# A minibinder against a Mesorhizobium HxlR-type protein

The target, an HTH hxlR-type domain-containing protein from an unclassified Mesorhizobium: MQSETRKPATVADESGAGRPAATVEDGVPAQAKKRNPTLLRLLAGRWKCEIMLLLAERTRRFGELRRNLPGVTQQMLATQLRALEANGLVERTVHAETRPRVEYCLTPAGYALQPIFDEIDRWCDAHWDAVAAKDGDEGGTPG

The starting binder, 65 residues long: SKLSEEEKKEIIKDQLISIERIIGKGKKVIENADGNKKIIKAVIELVSYYVKQFLEHIKKILKSN

The predicted pose of the binder on its target:
Amino acid sequence: MQSETRKPATVADESGAGRPAATVEDGVPAQAKKRNPTLLRLLAGRWKCEIMLLLAERTRRFGELRRNLPGVTQQMLATQLRALEANGLVERTVHAETRPRVEYCLTPAGYALQPIFDEIDRWCDAHWDAVAAKDGDEGGTPG
Amino acid sequence: SKLSEEEKKEIIKDQLISIERIIGKGKKVIENADGNKKIIKAVIELVSYYVKQFLEHIKKILKSN
């Protein structure tokens, strides 16, 4: 019954070509992060952190992102990706083929934010069972 | 079933530590941004957003039970 305000706003404007390994730290590549995507959504109802963590693992297409984000609608995912692209954190690439393939990856700026996402992910992983059990009761009485 | 009072304290304690770490990591990204306004703005918005979410989550934990 405490109301939670949800006012995320991200603005970015540079789409850097920068590329390759996207080494934000000591040459270590974006490591495979084991995460609980559901907990990140439970914390905020926002998909941006989870999208960024998925893209840190590898370039992905829209359908792949959607399948890894249970509960996200196509319109919601498109809106979030558009915002991340506008912020300069995600790059959208269209491959001109018989049937165009659209892929998303992190920009250098997106990788620079990775240590922040890693800490959020660590906290979520450490407490997933306790928090997920509570969320499973959300229909009941929060207290 | 429900979180014990000790479990609540542990989660809140670690979440407060996480908030401090998120802020600290944000400061380092800003320091390394060398005046890049896009990165600085993104860090401020991101850190502010998640610190707020973590604080709201602490409030929810305190109200459970």

The binder's two helices lie against a mostly helical site, which includes target L42, L43 and the stretch from A109 to K134. Hydrophobic side chains such as I116, I120 and W123 sit there beside the charged E119 and R122.

All structures and outcomes here are computed predictions, unverified by experiment. Each round mutates the parent sequence, meaning the best binder so far.

## Along binder helix 2

What happens with E45K, in helix 2, and N65D, at the binder's tail? Neither original residue has a steady hold on the target. The variant ranks lower, and its position on the target becomes uncertain. Lost side-chain contacts cannot explain this, and the two charge changes cannot be judged separately.

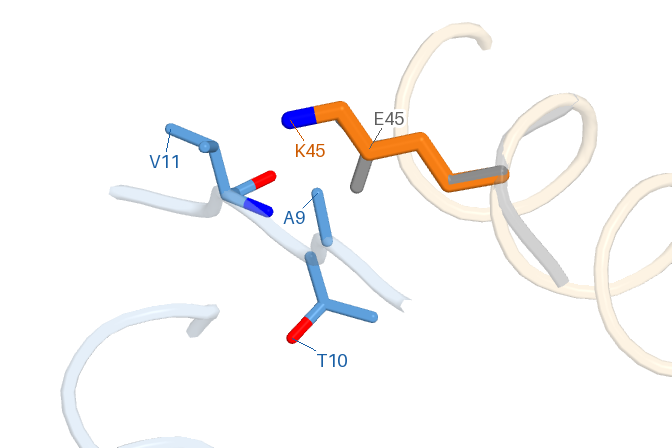
E45K overlaid on the earlier pose near target A9, T10 and V11, with the old side chain gray, the new one orange and target residues blue. Each close-up shows one of several predicted models, with close polar atoms joined by dashes; the text counts only contacts that most of the models share.

How does A42G fare, given that this alanine only grazes target L89 and L113? Predicted affinity is essentially unchanged, so the parent sequence stays. The pose shifts and glycine makes no steady contact, suggesting that the methyl group contributes little.

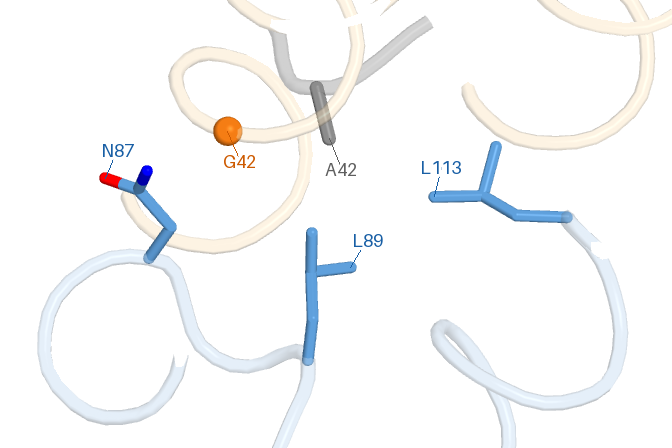
A42G with target N87, L89 and L113.

What does H57L do, where histidine rests against target L43, W123 and V131? Predicted affinity rises sharply, and the mutation is carried forward. Leucine lies against target W123 and W128 in a shifted pose, where binder V29 replaces V43 as a partner for target L113. A nonpolar side chain probably suits these tryptophans better than a histidine whose nitrogens need hydrogen-bond partners.

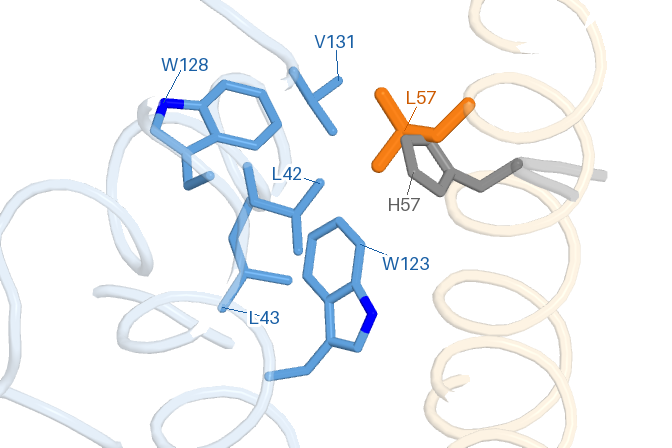
H57L with target L42, L43, W123, W128 and V131.

What follows from K41D and Q53W, at two positions with no steady target contact? The pair ranks higher and joins the parent sequence. D41 stays clear of the target, while W53 reaches target T38 and L42. Binder Y50 also gains target I116 and F117, and binder F54 gains I120. The indole's added packing is a plausible cause, although this round does not isolate it.

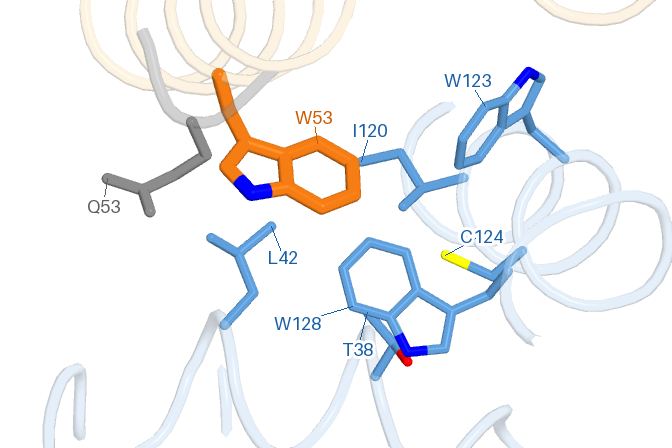
Q53W with target T38, L42, I120, W123 and W128.

## Around target I120 and W123

How does Q15I affect helix 1, where glutamine leans on target W123? The ranking holds about level, and Q15 stays. Isoleucine touches the same tryptophan. Binder W53 picks up target W123 and W128, but binder I22 and F54 lose I120, so the gains and losses may cancel.

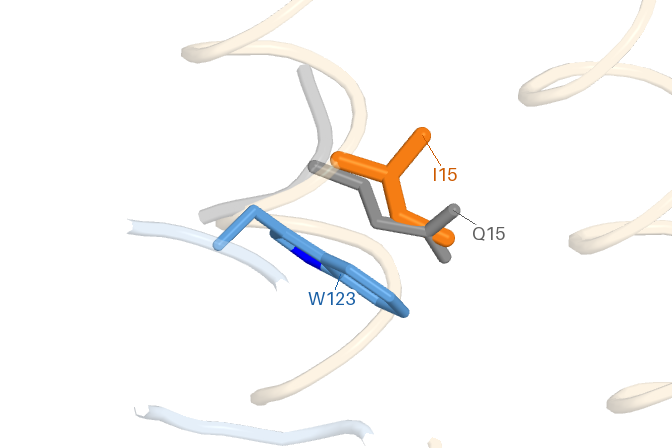
Q15I with target W123.

What comes of trimming two side chains with I22V and Y50L? The isoleucine contacts target I116, E119 and I120, and the tyrosine spans target L42, L43, I116, F117 and I120. Predicted affinity rises, and both mutations are kept. V22 retains only E119, and L50 retains L42 and I120, while binder W53 now reaches target W123. Smaller neighbors may let the tryptophan settle more closely, though neither mutation can take the credit alone.

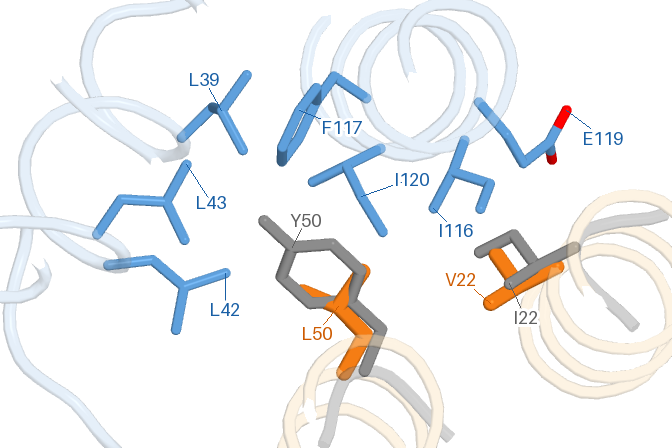
Y50L and I22V with target L42, L43, I116, F117, E119 and I120.

What about L50Y with W53E, when leucine touches target L42 and I120 and tryptophan covers both, plus T38 and W123? The design ranks far lower and is dropped. In an altered pose, Y50 contacts only I120 and E53 just brushes L42. Earlier parent sequences tolerate Y50, so the likelier cause is a charge replacing a broad ring on a hydrophobic surface.

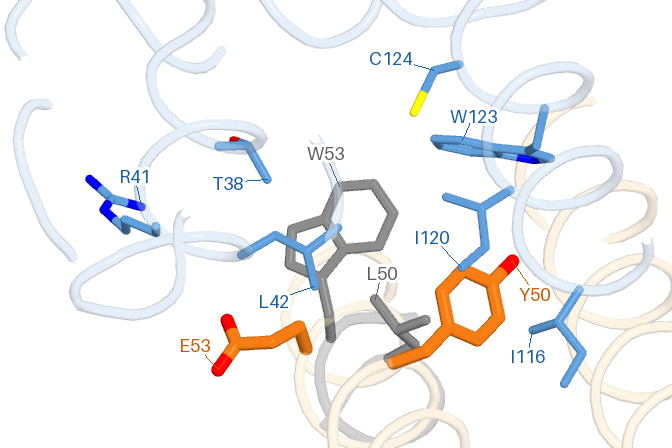
W53E and L50Y with target T38, L42, I120 and W123.

How does W53F compare, putting a smaller ring where tryptophan bridges target T38, L42, I120 and W123? Predicted affinity falls, and W53 remains. Phenylalanine touches only L42, which binder Y49 and L50 both lose. Aromatic character alone seems insufficient: the indole's reach probably matters.

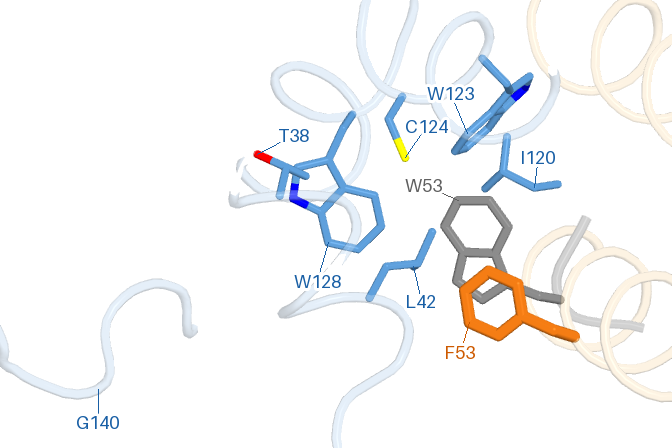
W53F with target T38, L42, I120 and W123.

## Beside target H127

What does D14E do to a helix 1 aspartate that lies against target W123 and H127 and hydrogen-bonds to the histidine? The ranking drops steeply, with no dependable placement of the binder, and D14 stays. Since the charge is the same, the extra methylene may spoil the hydrogen-bond geometry.

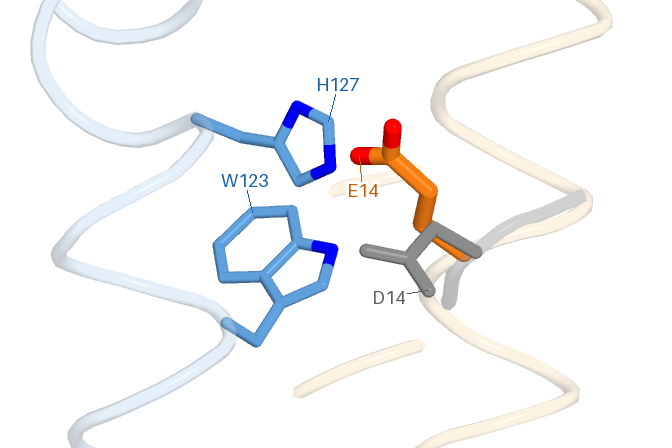
D14E overlaid on the earlier pose, with target W123 and H127.

And I11M, where isoleucine nestles among target W123, H127 and V131? Predicted affinity falls sharply, so the parent sequence stands. The model cannot place this variant reliably. Flexible methionine may fill the space less well than compact, branched isoleucine.

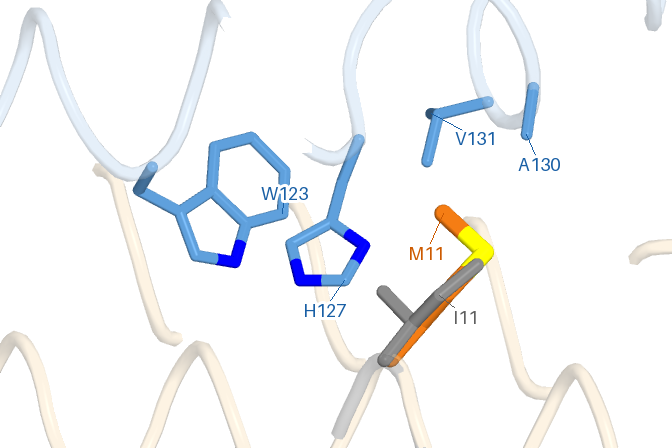
I11M overlaid on the earlier pose, with target W123, H127, A130 and V131.

## The center and edges of the site

What results from V22L and L46F, where valine touches target E119 and leucine touches target I116 and F117? The combination ranks lower and is set aside. L22 adds I116 and I120, and F46 contacts target C49, M52, L113 and F117. However, binder Y49 and L50 lose target L42, including Y49's hydrogen bond to its backbone. The added bulk may push helix 2 away from L42, though either mutation could be responsible.

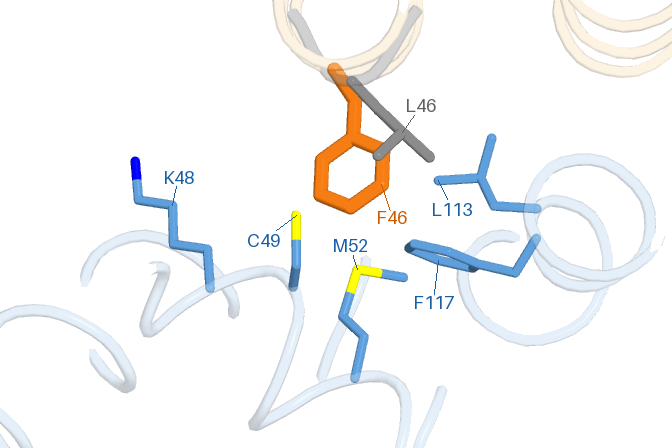
L46F with target C49, M52, L113 and F117, with the old binder overlaid on the new pose.

How does the charge reversal K25D play out against the lysine's neighbors, target P115 and I116? Predicted affinity hardly moves, and K25 is retained. Aspartate still touches I116, which binder V22 gains and binder L46 loses. Charge appears to matter little here.

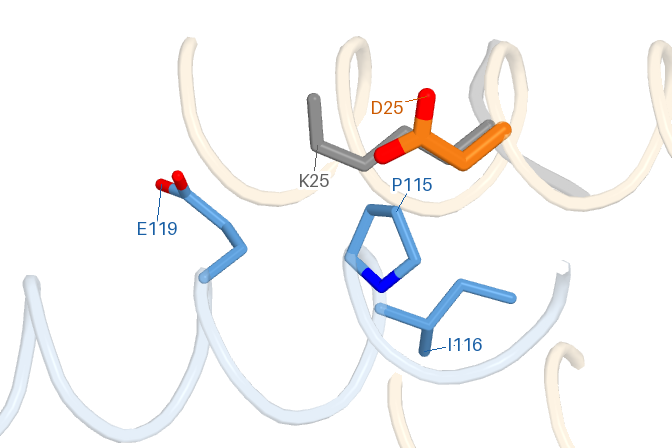
K25D with target P115, I116 and E119.

What happens when I11Y is paired with K60R? The isoleucine contacts target W123, H127 and V131, while the helix 2 lysine only skims target K134. The variant ranks much lower, has no trustworthy pose and is discarded. Tyrosine might crowd its neighbors, but the pairing leaves the cause open.

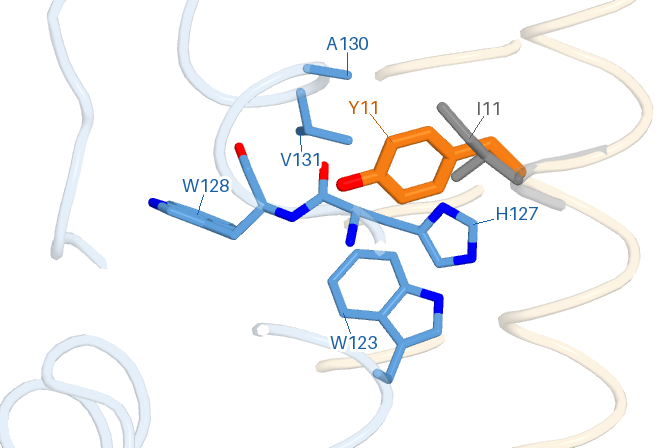
I11Y overlaid on the earlier pose, with target W123, H127, W128 and V131.

What does K60R do alone, at that glancing contact with target K134? Predicted affinity again falls steeply, and K60 stays. Arginine makes no steady target contact, so the interface offers no clear explanation. This also means the previous round's drop cannot be pinned on I11Y.

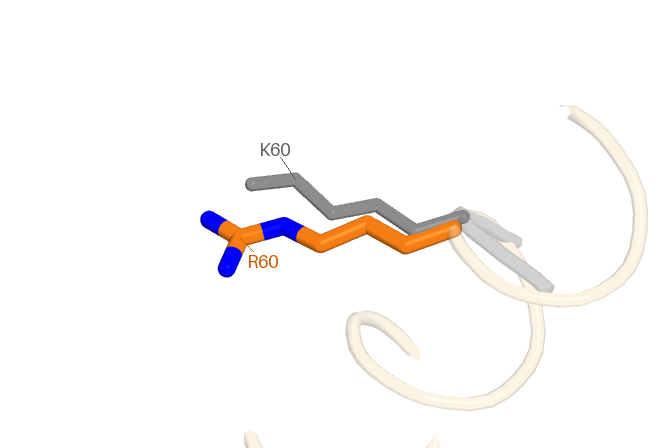
K60R with the old binder overlaid on the new pose and no target residue close enough to draw.

How does V22W fare, where valine rests on target E119? It ranks far below the parent sequence and is not kept. No reliable pose emerges. Tryptophan is probably too bulky for a position whose aliphatic occupants already reach the target.

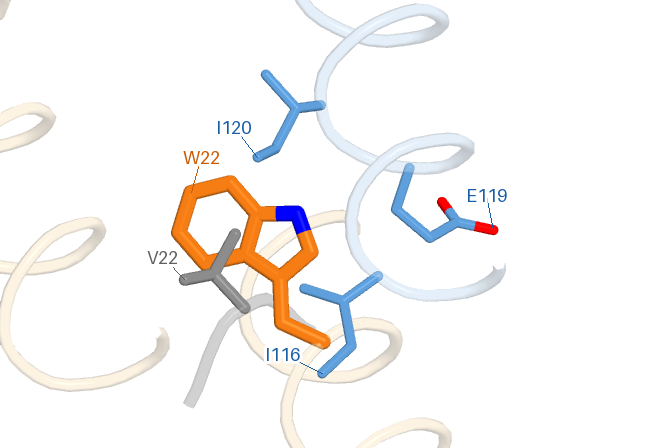
V22W with target I116, E119 and I120.

What is the effect of F54A, where the ring sits against target I120 and W123? A large fall in predicted affinity leaves F54 in place. Alanine keeps only W123 and the pose shifts. Binder I11 loses target H127 and V131, and binder D14 loses W123, despite new hydrogen bonds from binder Q15. The ring probably both fills hydrophobic space and helps position helix 1.

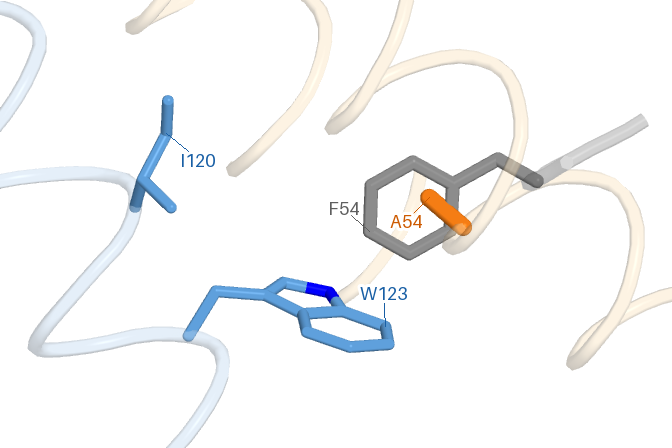
F54A with target I120 and W123.

## What this target wants from a binder

The best design carries I22V, K41D, Y50L, Q53W and H57L. It ranks far higher than the start, and its interface is modelled with confidence.

Its sequence: SKLSEEEKKEIIKDQLISIERVIGKGKKVIENADGNKKIIDAVIELVSYLVKWFLELIKKILKSN

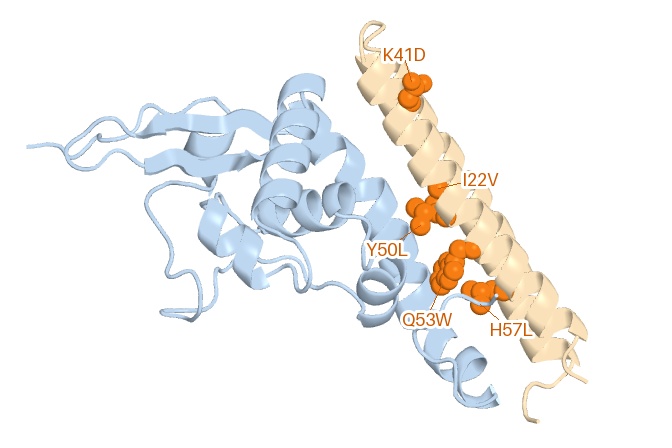
The final complex, with the target pale blue, the binder pale orange and side chains that differ from the start as orange spheres.

The predictions favor a hydrophobic face on binder helix 2: leucine at 57 against target W123 and W128, phenylalanine at 54 against I120 and W123, and tryptophan at 53 reaching from T38 and L42 to W123. Around these, the preferred design has modest aliphatic residues, V22, L46 and L50, although their mutations are mostly tested in pairs. Binder Y49 adds a hydrogen bond to the backbone of target L42.

On helix 1, the model prefers branched I11 and the short carboxylate of D14 beside target H127. Binder S18 and R21 supply a hydrogen bond and a salt bridge to target E119, but neither is varied. Positions 15, 25 and 42 tolerate the substitutions tried.

The predictions argue against smaller side chains at 53 or 54, tryptophan at 22, and even the conservative-looking I11M, D14E and K60R. Extra contacts alone do not ensure higher predicted affinity, especially when they come at the expense of the hold on target L42.